# Substitutions in a nanobody against an HxlR-type protein

The starting design is a 119-residue nanobody modelled against a mostly helical surface of an HTH hxlR-type domain-containing protein from Enterobacterales. Every structure and outcome here is a computed prediction, not a laboratory measurement.

Target sequence: MRKSEESENPNYSISNDESSPQKLLFERLSNKWFLMLLSALHAEPKRFNQLLREHARLSQKMLSQTLKNLEEDGLVAREVNGNRMPVQVTYKITPFGINLIDIVSPLFKWSNENVGKVLENRRKYIKKYSSGE

Starting nanobody: QVQLQESGGGLVQAGGSLRLSCAASGFTFSSTPMGWYRQAPGKEREFVAWIYPDGDAVYADSVKGRFTISRDNAKNTVYLQMNSLKPEDTAVYYCARQELEYDFVFYYWGQGTQVTVSS

Predicted starting complex, target first:
């Protein structure tokens, strides 16, 4: 997508430098849990153990690291409620996190609408390279 | 089938107020997070306010303190009270319903209602 003139900034140019804005984002997105956990927190504020129970095959280590990354990037905030015992820590999506979900939600829709075509193309590919059958 | 119908838009002078409504049907409203988005001419649709079933809300920084999202689960309706309106608030306002499918968020949109704030 082409940036507008008022959003064009020399620090955001596409380059072969490892610090490019696009590379920074792709490093996060290579973690499949990054958008899944952000989506879950958009649907409802949640505690750590709730997220762990709701996502089979998500390790405690991966959950902790992914939440840290989401918080570092300003997409999620930790809220500490000390008025109850035991002390309750809740993760909640931020307005910045909602903006990211809004940008990627059309991609989720495309995937949902096109999975049948993707699967059919995969079958054709497998059949082509299994032609000795 | 999900249906969202916005109303309450119009022309208002800067500093004025409007209240938008969104009547919802075709889903269990009382358990569904809802929101308001807006799209100004030539711009992408942008987040305004979000409300969870328990009434907890999230606001874009540009509207915090001026806009209030609320819901009435008995009437299946979400509201946006817009105070201290500015020309920058001019947009088509869309009601949004969320659905979580395969661990990802999808939105359903209304038809929109025009809000125009004159200077």
């Amino acid at each position: 997508m082409r940036k507008s003139e008022e959003s064009e900034n020399p620090n955001y140019s596409i380059s072969n430098d490892e610090s490019s804005p696009q590379k920074l984002l792709f490093e996060r997105l290579s973690n499949k849990w990054f958008l899944m956990l952000l989506s879950a927190l958009h649907a409802e504020p949640k505690r750590f153990n709730q997220l762990l129970r709701e996502h089979a095959r998500l390790s405690q280590k991966m959950l902790s690291q992914t939440l840290k990354n989401l918080e570092e990037d300003g997409l999620v905030a930790r809220e500490v409620n000390g008025n109850r015992m035991p002390v309750q820590v809740t993760y909640k999506i931020t307005p910045f996190g909602i903006n990211l979900i809004d940008i990627v939600s059309p991609l989720f829709k495309w995937s949902n609408e096109n999975v049948g075509k993707v699967l059919e193309n995969r079958r054709k590919y497998i059949k082509k390279y299994s032609s000795g059958e | 089938q999900v249906q969202l119908q916005e109303s309450g838009g119009g022309l208002v002078q800067a500093g004025g107020s409007l209240r938008l409504s969104c009547a919802a049907s075709g889903f269990t409203f009382s358990s569904t997070p809802m929101g308001w988005y807006r799209q100004a001419p030539g711009k992408e649709r942008e987040f305004v306010a979000w409300i969870y079933p328990d009434g907890d809300a999230v606001y874009a920084d540009s509207v915090k303190g001026r806009f209030t999202i609320s819901r009435d689960n008995a009437k299946n309706t979400v509201y946006l009270q817009m105070n201290s309106l500015k020309p920058e608030d001019t947009a088509v306002y869309y009601c949004a319903r969320q659905e979580l499918e395969y661990d990802f968020v999808f939105y359903y949109w209304g038809q929109g209602t025009q809000v125009t704030v004159s200077s």

Numbering runs sequentially along each chain, with no antibody scheme. The nanobody's CDR3 loop lays Leu100 and the stretch from Asp103 to Tyr107 across the target's helices. In CDR2, Trp50 and Tyr52 meet target His42, while Asp56 forms a salt bridge with target Lys92. From the framework, Tyr37 hydrogen-bonds to target Asp102, and Phe47 rests on target Pro95 and Ile98. Each variant is made from, and compared with, the baseline: the best design so far.

1. Would you expect changing tyrosine 107 to phenylalanine to destabilise the complex? Yes, it is likely much less stable, and no reliable pose emerges. Binder Tyr107 hydrogen-bonds to target His42 and Asp102. Phenylalanine keeps the ring but lacks the hydroxyl, which suggests that those bonds matter greatly.

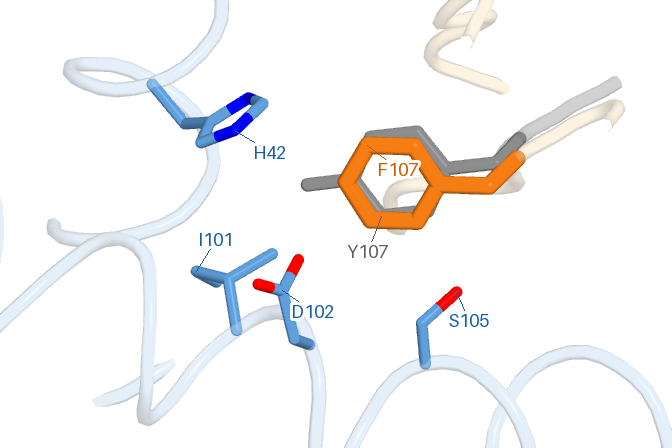
Tyrosine 107 (gray) to phenylalanine (orange), with target His42, Ile101, Asp102 and Ser105 in blue. Throughout, dashed lines are the polar contacts of just the one model drawn; the discussion ignores those that don't recur across predictions.

2. Is the tyrosine 52 to arginine variant predicted to be the better binder? No, it is predicted to be far worse, with no dependable placement. Binder Tyr52 hydrogen-bonds to the backbone of target His42 and lies against Ala43 and Pro45. A flexible, charged arginine probably cannot reproduce that fit.

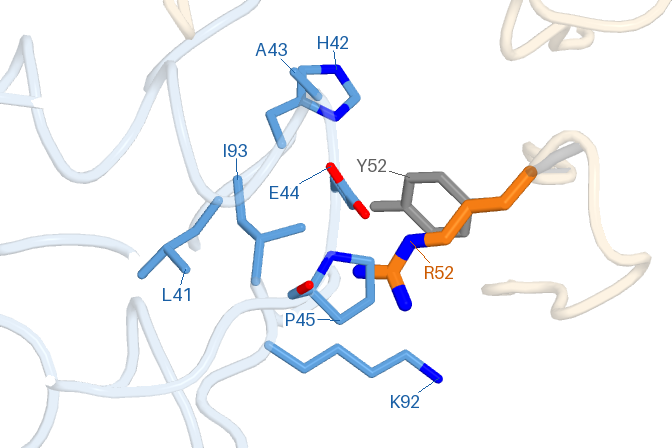
Tyrosine 52 to arginine, overlaid on the earlier pose near target His42, Ala43 and Pro45.

3. Were the binder to carry alanine 57 to aspartate, how would it fare? Likely on par with the baseline, so alanine stays. This CDR2 position goes from grazing target Lys92 to making a backbone hydrogen bond with it, while binder Leu100 loses its packing against target Ser39. The changes may offset each other.

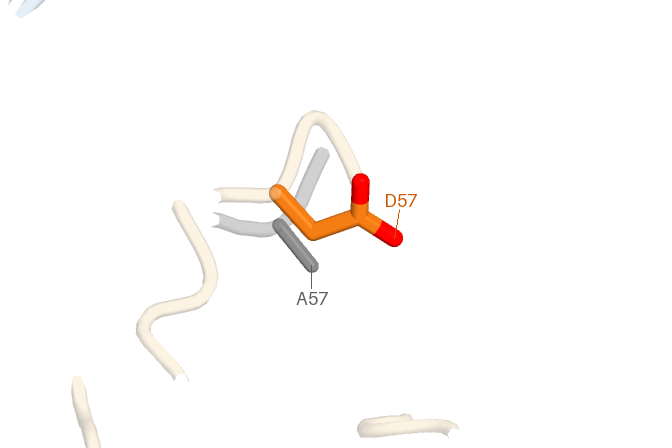
Alanine 57 to aspartate, with no target residue close enough to draw.

4. Is predicted binding worse or better with phenylalanine 104 to tyrosine? Far worse, and the pose becomes uncertain. Binder Phe104 sits against target Leu35, Met36 and Phe108. This greasy patch may have neither room nor a hydrogen-bonding partner for an added hydroxyl.

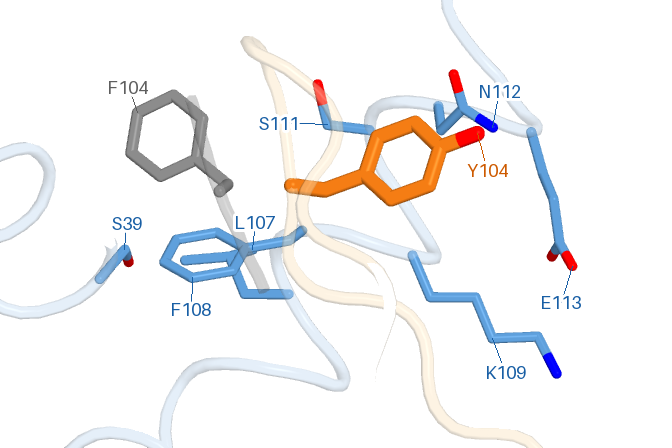
Phenylalanine 104 to tyrosine, overlaid on the earlier pose near target Ser39, Phe108 and Asn112.

5. Would you expect phenylalanine 104 to methionine to destabilise the complex? No, stability likely stays about the same, and the baseline stands. Of the ring's three partners, methionine keeps only target Phe108. A flexible, nonpolar chain seems an adequate stand-in.

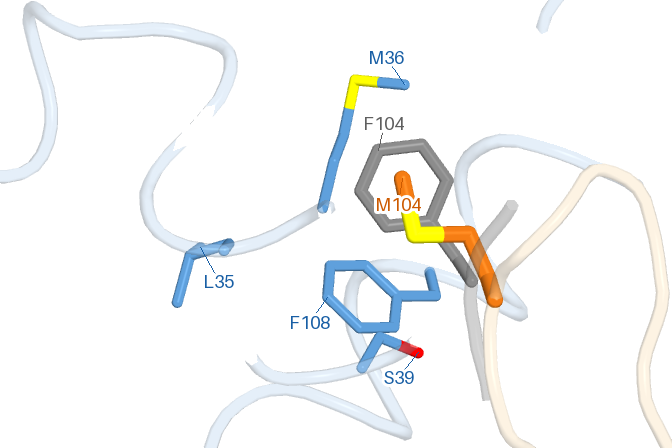
Phenylalanine 104 to methionine, beside target Leu35, Met36 and Phe108.

6. Is a variant combining valine 58 to asparagine with phenylalanine 104 to isoleucine predicted to bind better? No, it is predicted to be far worse, without a convincing pose. Binder Val58, in CDR2, touches nonpolar target Pro95 and Ile98, where an amide may fit poorly. The Phe104 patch is altered too, so this variant cannot apportion the blame.

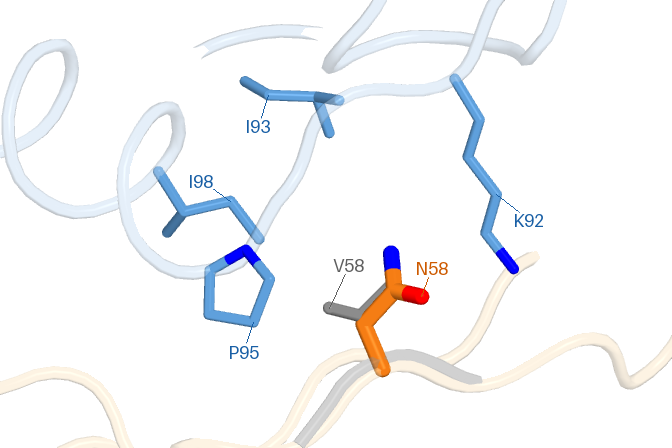
Valine 58 to asparagine, overlaid on the earlier pose near target Pro95 and Ile98.

7. How would the binder fare with phenylalanine 104 to isoleucine alone? Likely far worse than the baseline, again with no reliable pose. Isoleucine is nonpolar but branches close to the backbone, and may be unable to reach target Phe108 as phenylalanine and methionine do. It could account for the previous result by itself, leaving asparagine's effect unknown.

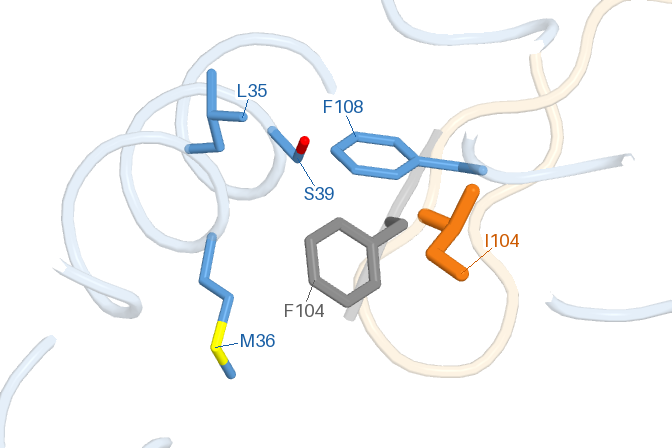
Phenylalanine 104 to isoleucine, beside target Leu35, Met36 and Phe108.

8. Is modelled binding worse or better with leucine 100 to isoleucine plus tyrosine 107 to phenylalanine? Far worse, with the placement in doubt. Binder Leu100 normally leans on target Ser39 and Ala43. Removing the binder's Tyr107 hydroxyl is already damaging alone, so little can be concluded about isoleucine here.

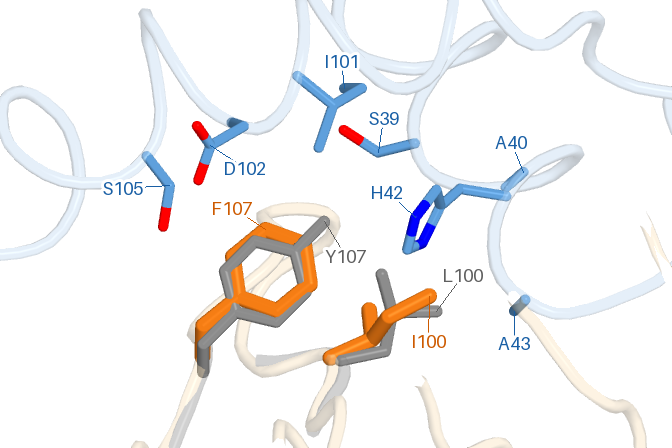
Leucine 100 to isoleucine and tyrosine 107 to phenylalanine, near target Ser39, His42, Ala43 and Asp102.

9. Would you expect phenylalanine 29 to aspartate, together with tyrosine 107 to phenylalanine, to destabilise the complex? Yes, likely severely, and no clear pose results. Binder Phe29, in CDR1, has no steady target contact. The missing hydroxyl bonds to target His42 and Asp102 are probably explanation enough.

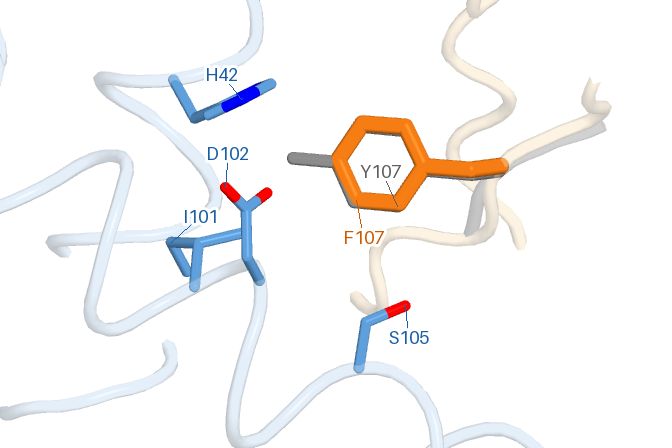
Tyrosine 107 to phenylalanine, beside target His42, Asp102 and Ser105.

10. Is the variant with aspartate 103 to glutamate and tyrosine 107 to aspartate predicted to be the better binder? No, it is predicted to be far worse and cannot be placed reliably. Binder Asp103, which touches target Met36, grows longer. Position 107 loses its ring and gains a negative charge that target Asp102 may repel, though neither substitution is tested alone.

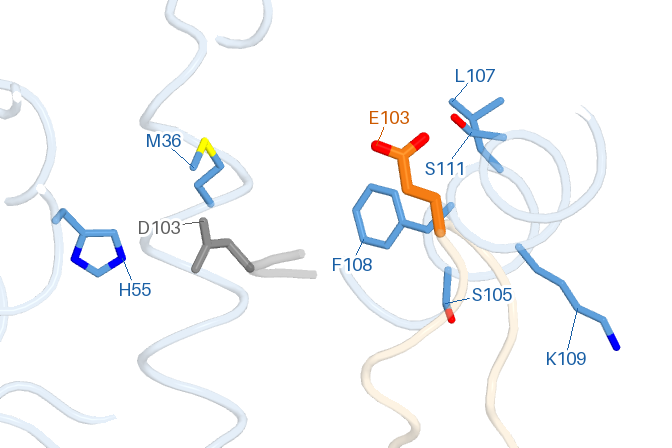
Aspartate 103 to glutamate, overlaid on the earlier pose near target Met36, His55 and Phe108.

11. Were the binder to carry tryptophan 50 to glutamine, how would it fare? Likely far worse than the baseline, with no settled pose. Binder Trp50 presses its broad ring system against target His42. The smaller, polar glutamine probably cannot supply that surface.

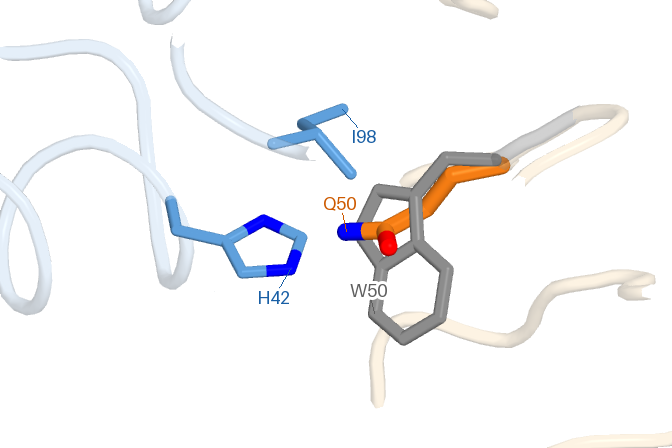
Tryptophan 50 to glutamine, overlaid on the earlier pose near target His42 and Ile98.

12. Is predicted binding worse or better with valine 58 to leucine? Better, and this becomes the baseline. Valine rests on target Pro95 and Ile98, whereas leucine only brushes Ile93 and Ile98. Meanwhile, binder Trp50 gains packing against target Ile98, and binder Tyr107 loses it against target Ser105. The benefit may come from neighbours resettling, since leucine's own contacts do not explain it.

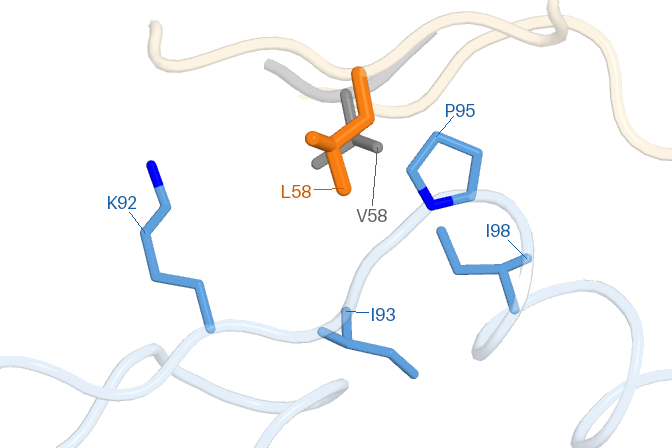
Valine 58 to leucine, beside target Ile93, Pro95 and Ile98.

13. Would you expect glutamate 101 to threonine plus aspartate 103 to glycine to destabilise the complex? No, it is likely stabilised, and both are carried forward. Binder position 101 gives up a faint contact with target Asn112, while position 103 still skims target Met36 and Ser39. Binder Phe106 replaces binder Tyr102 against target Asn112, and binder Tyr107 regains target Ser105. Less negative charge or a freer backbone may help CDR3 settle, but neither substitution can take sole credit.

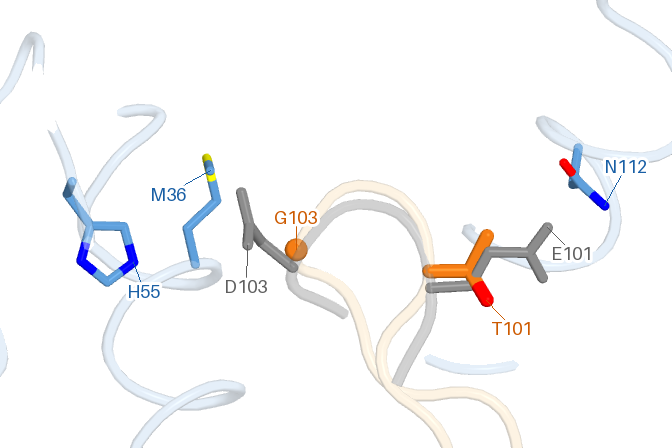
Glutamate 101 to threonine and aspartate 103 to glycine, with target Met36, His55 and Asn112.

14. Is the valine 105 to isoleucine variant predicted to be the better binder? No, it is predicted to be comparable, so valine stays. Both residues nestle against target Ser39, His42 and Ile101 and make a backbone hydrogen bond to target Ser105. The extra carbon finds no new partner, while packing lapses between binder Pro33 and target Ala43, and between binder Phe104 and target Leu35.

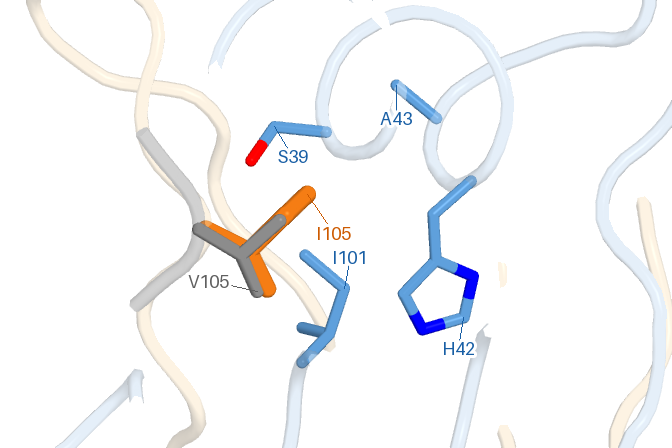
Valine 105 to isoleucine, beside target Ser39, His42 and Ile101.

15. How would the binder fare with phenylalanine 106 to tyrosine? Likely level with the baseline, which is kept. Phenylalanine lies against target Phe108, Lys109 and Asn112; tyrosine lies against Ser105 and Lys109 and hydrogen-bonds to Asn112. Losses elsewhere, including a hydrogen bond from binder Gln98 to target His42, may cancel that gain.

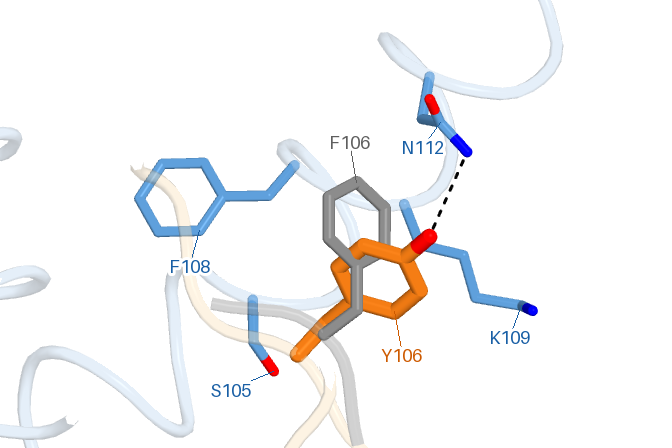
Phenylalanine 106 to tyrosine, beside target Ser105, Phe108, Lys109 and Asn112.

16. Is computed binding worse or better with proline 33 to glutamine and phenylalanine 106 to aspartate? Far worse, with no trustworthy pose. Binder Pro33, in CDR1, touches target Ala43, and binder Phe106 covers target Phe108, Lys109 and Asn112. Trading that ring for a short, charged group is plausibly costly, but losing the rigid proline may contribute too.

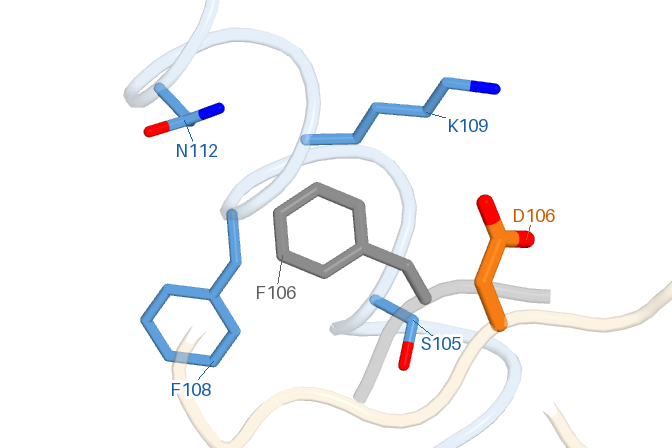
Phenylalanine 106 to aspartate, beside target Phe108, Lys109 and Asn112.

17. Would you expect glutamine 98 to serine to destabilise the complex? No, it is likely stabilised, and serine joins the baseline. Binder Gln98, in CDR3, hydrogen-bonds to the backbone and side chain of target His42 and touches Ala43. Serine hardly reaches that histidine, but binder Tyr107 now packs against it. Perhaps the smaller residue allows a closer fit that outweighs the lost bonds.

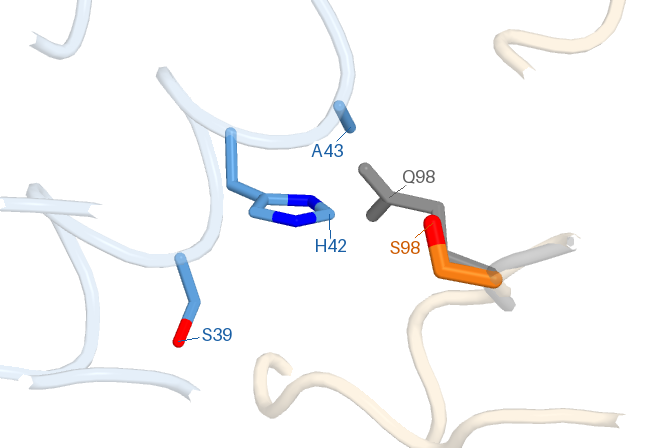
Glutamine 98 to serine, beside target Ser39, His42 and Ala43.

18. Is the tyrosine 59 to phenylalanine variant predicted to be the better binder? No, it is predicted to be comparable, and tyrosine stays. Either ring at this CDR2 position only grazes target Pro95, so this hydroxyl appears to add little at the interface.

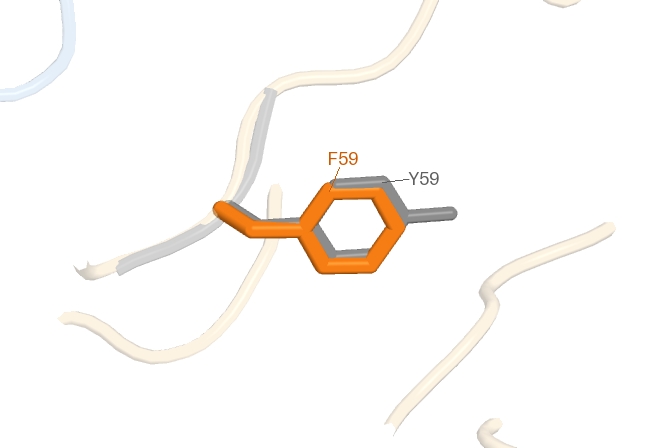
Tyrosine 59 to phenylalanine, with no target residue close enough to draw.

The best design overall carries valine 58 to leucine, glutamine 98 to serine, glutamate 101 to threonine and aspartate 103 to glycine. It is predicted to be a far better binder than the starting design, with moderate confidence in its modelled interface.

Final nanobody: QVQLQESGGGLVQAGGSLRLSCAASGFTFSSTPMGWYRQAPGKEREFVAWIYPDGDALYADSVKGRFTISRDNAKNTVYLQMNSLKPEDTAVYYCARSELTYGFVFYYWGQGTQVTVSS

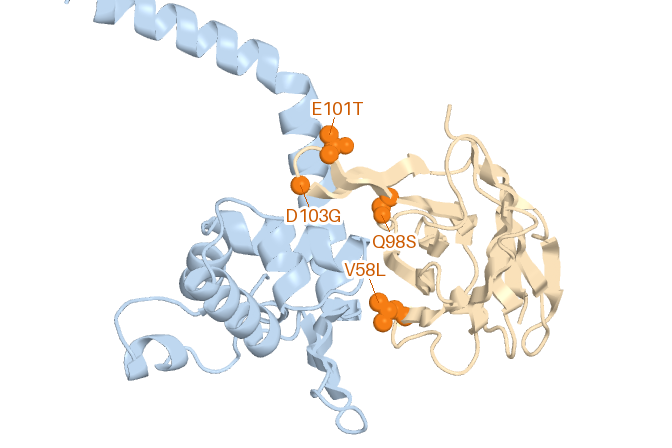
The whole final complex, with the target pale blue, the binder pale orange and the side chains that differ from the start as orange spheres.

What does this target want from a binder? The predictions favor aromatic residues around target His42: binder Trp50 for its broad surface, Tyr52 for its ring and its bond to the target backbone, and Tyr107 for a hydroxyl that also reaches target Asp102. Along the helices, they favor phenylalanine or methionine at binder position 104, valine or isoleucine at 105, and phenylalanine or tyrosine at 106. Binder Tyr37, Phe47, Asp56 and Leu100 also hold contacts in the final model, though none is varied alone.

Around that core, the predictions favor leucine at binder position 58, where it ends up against target Ile93, a small serine at 98, and threonine 101 paired with glycine 103. They argue against glutamine at binder position 50, arginine at 52, tyrosine or isoleucine at 104, and phenylalanine at 107. Aspartate at 106 or 107 also looks unfavorable, though each appears only alongside another substitution.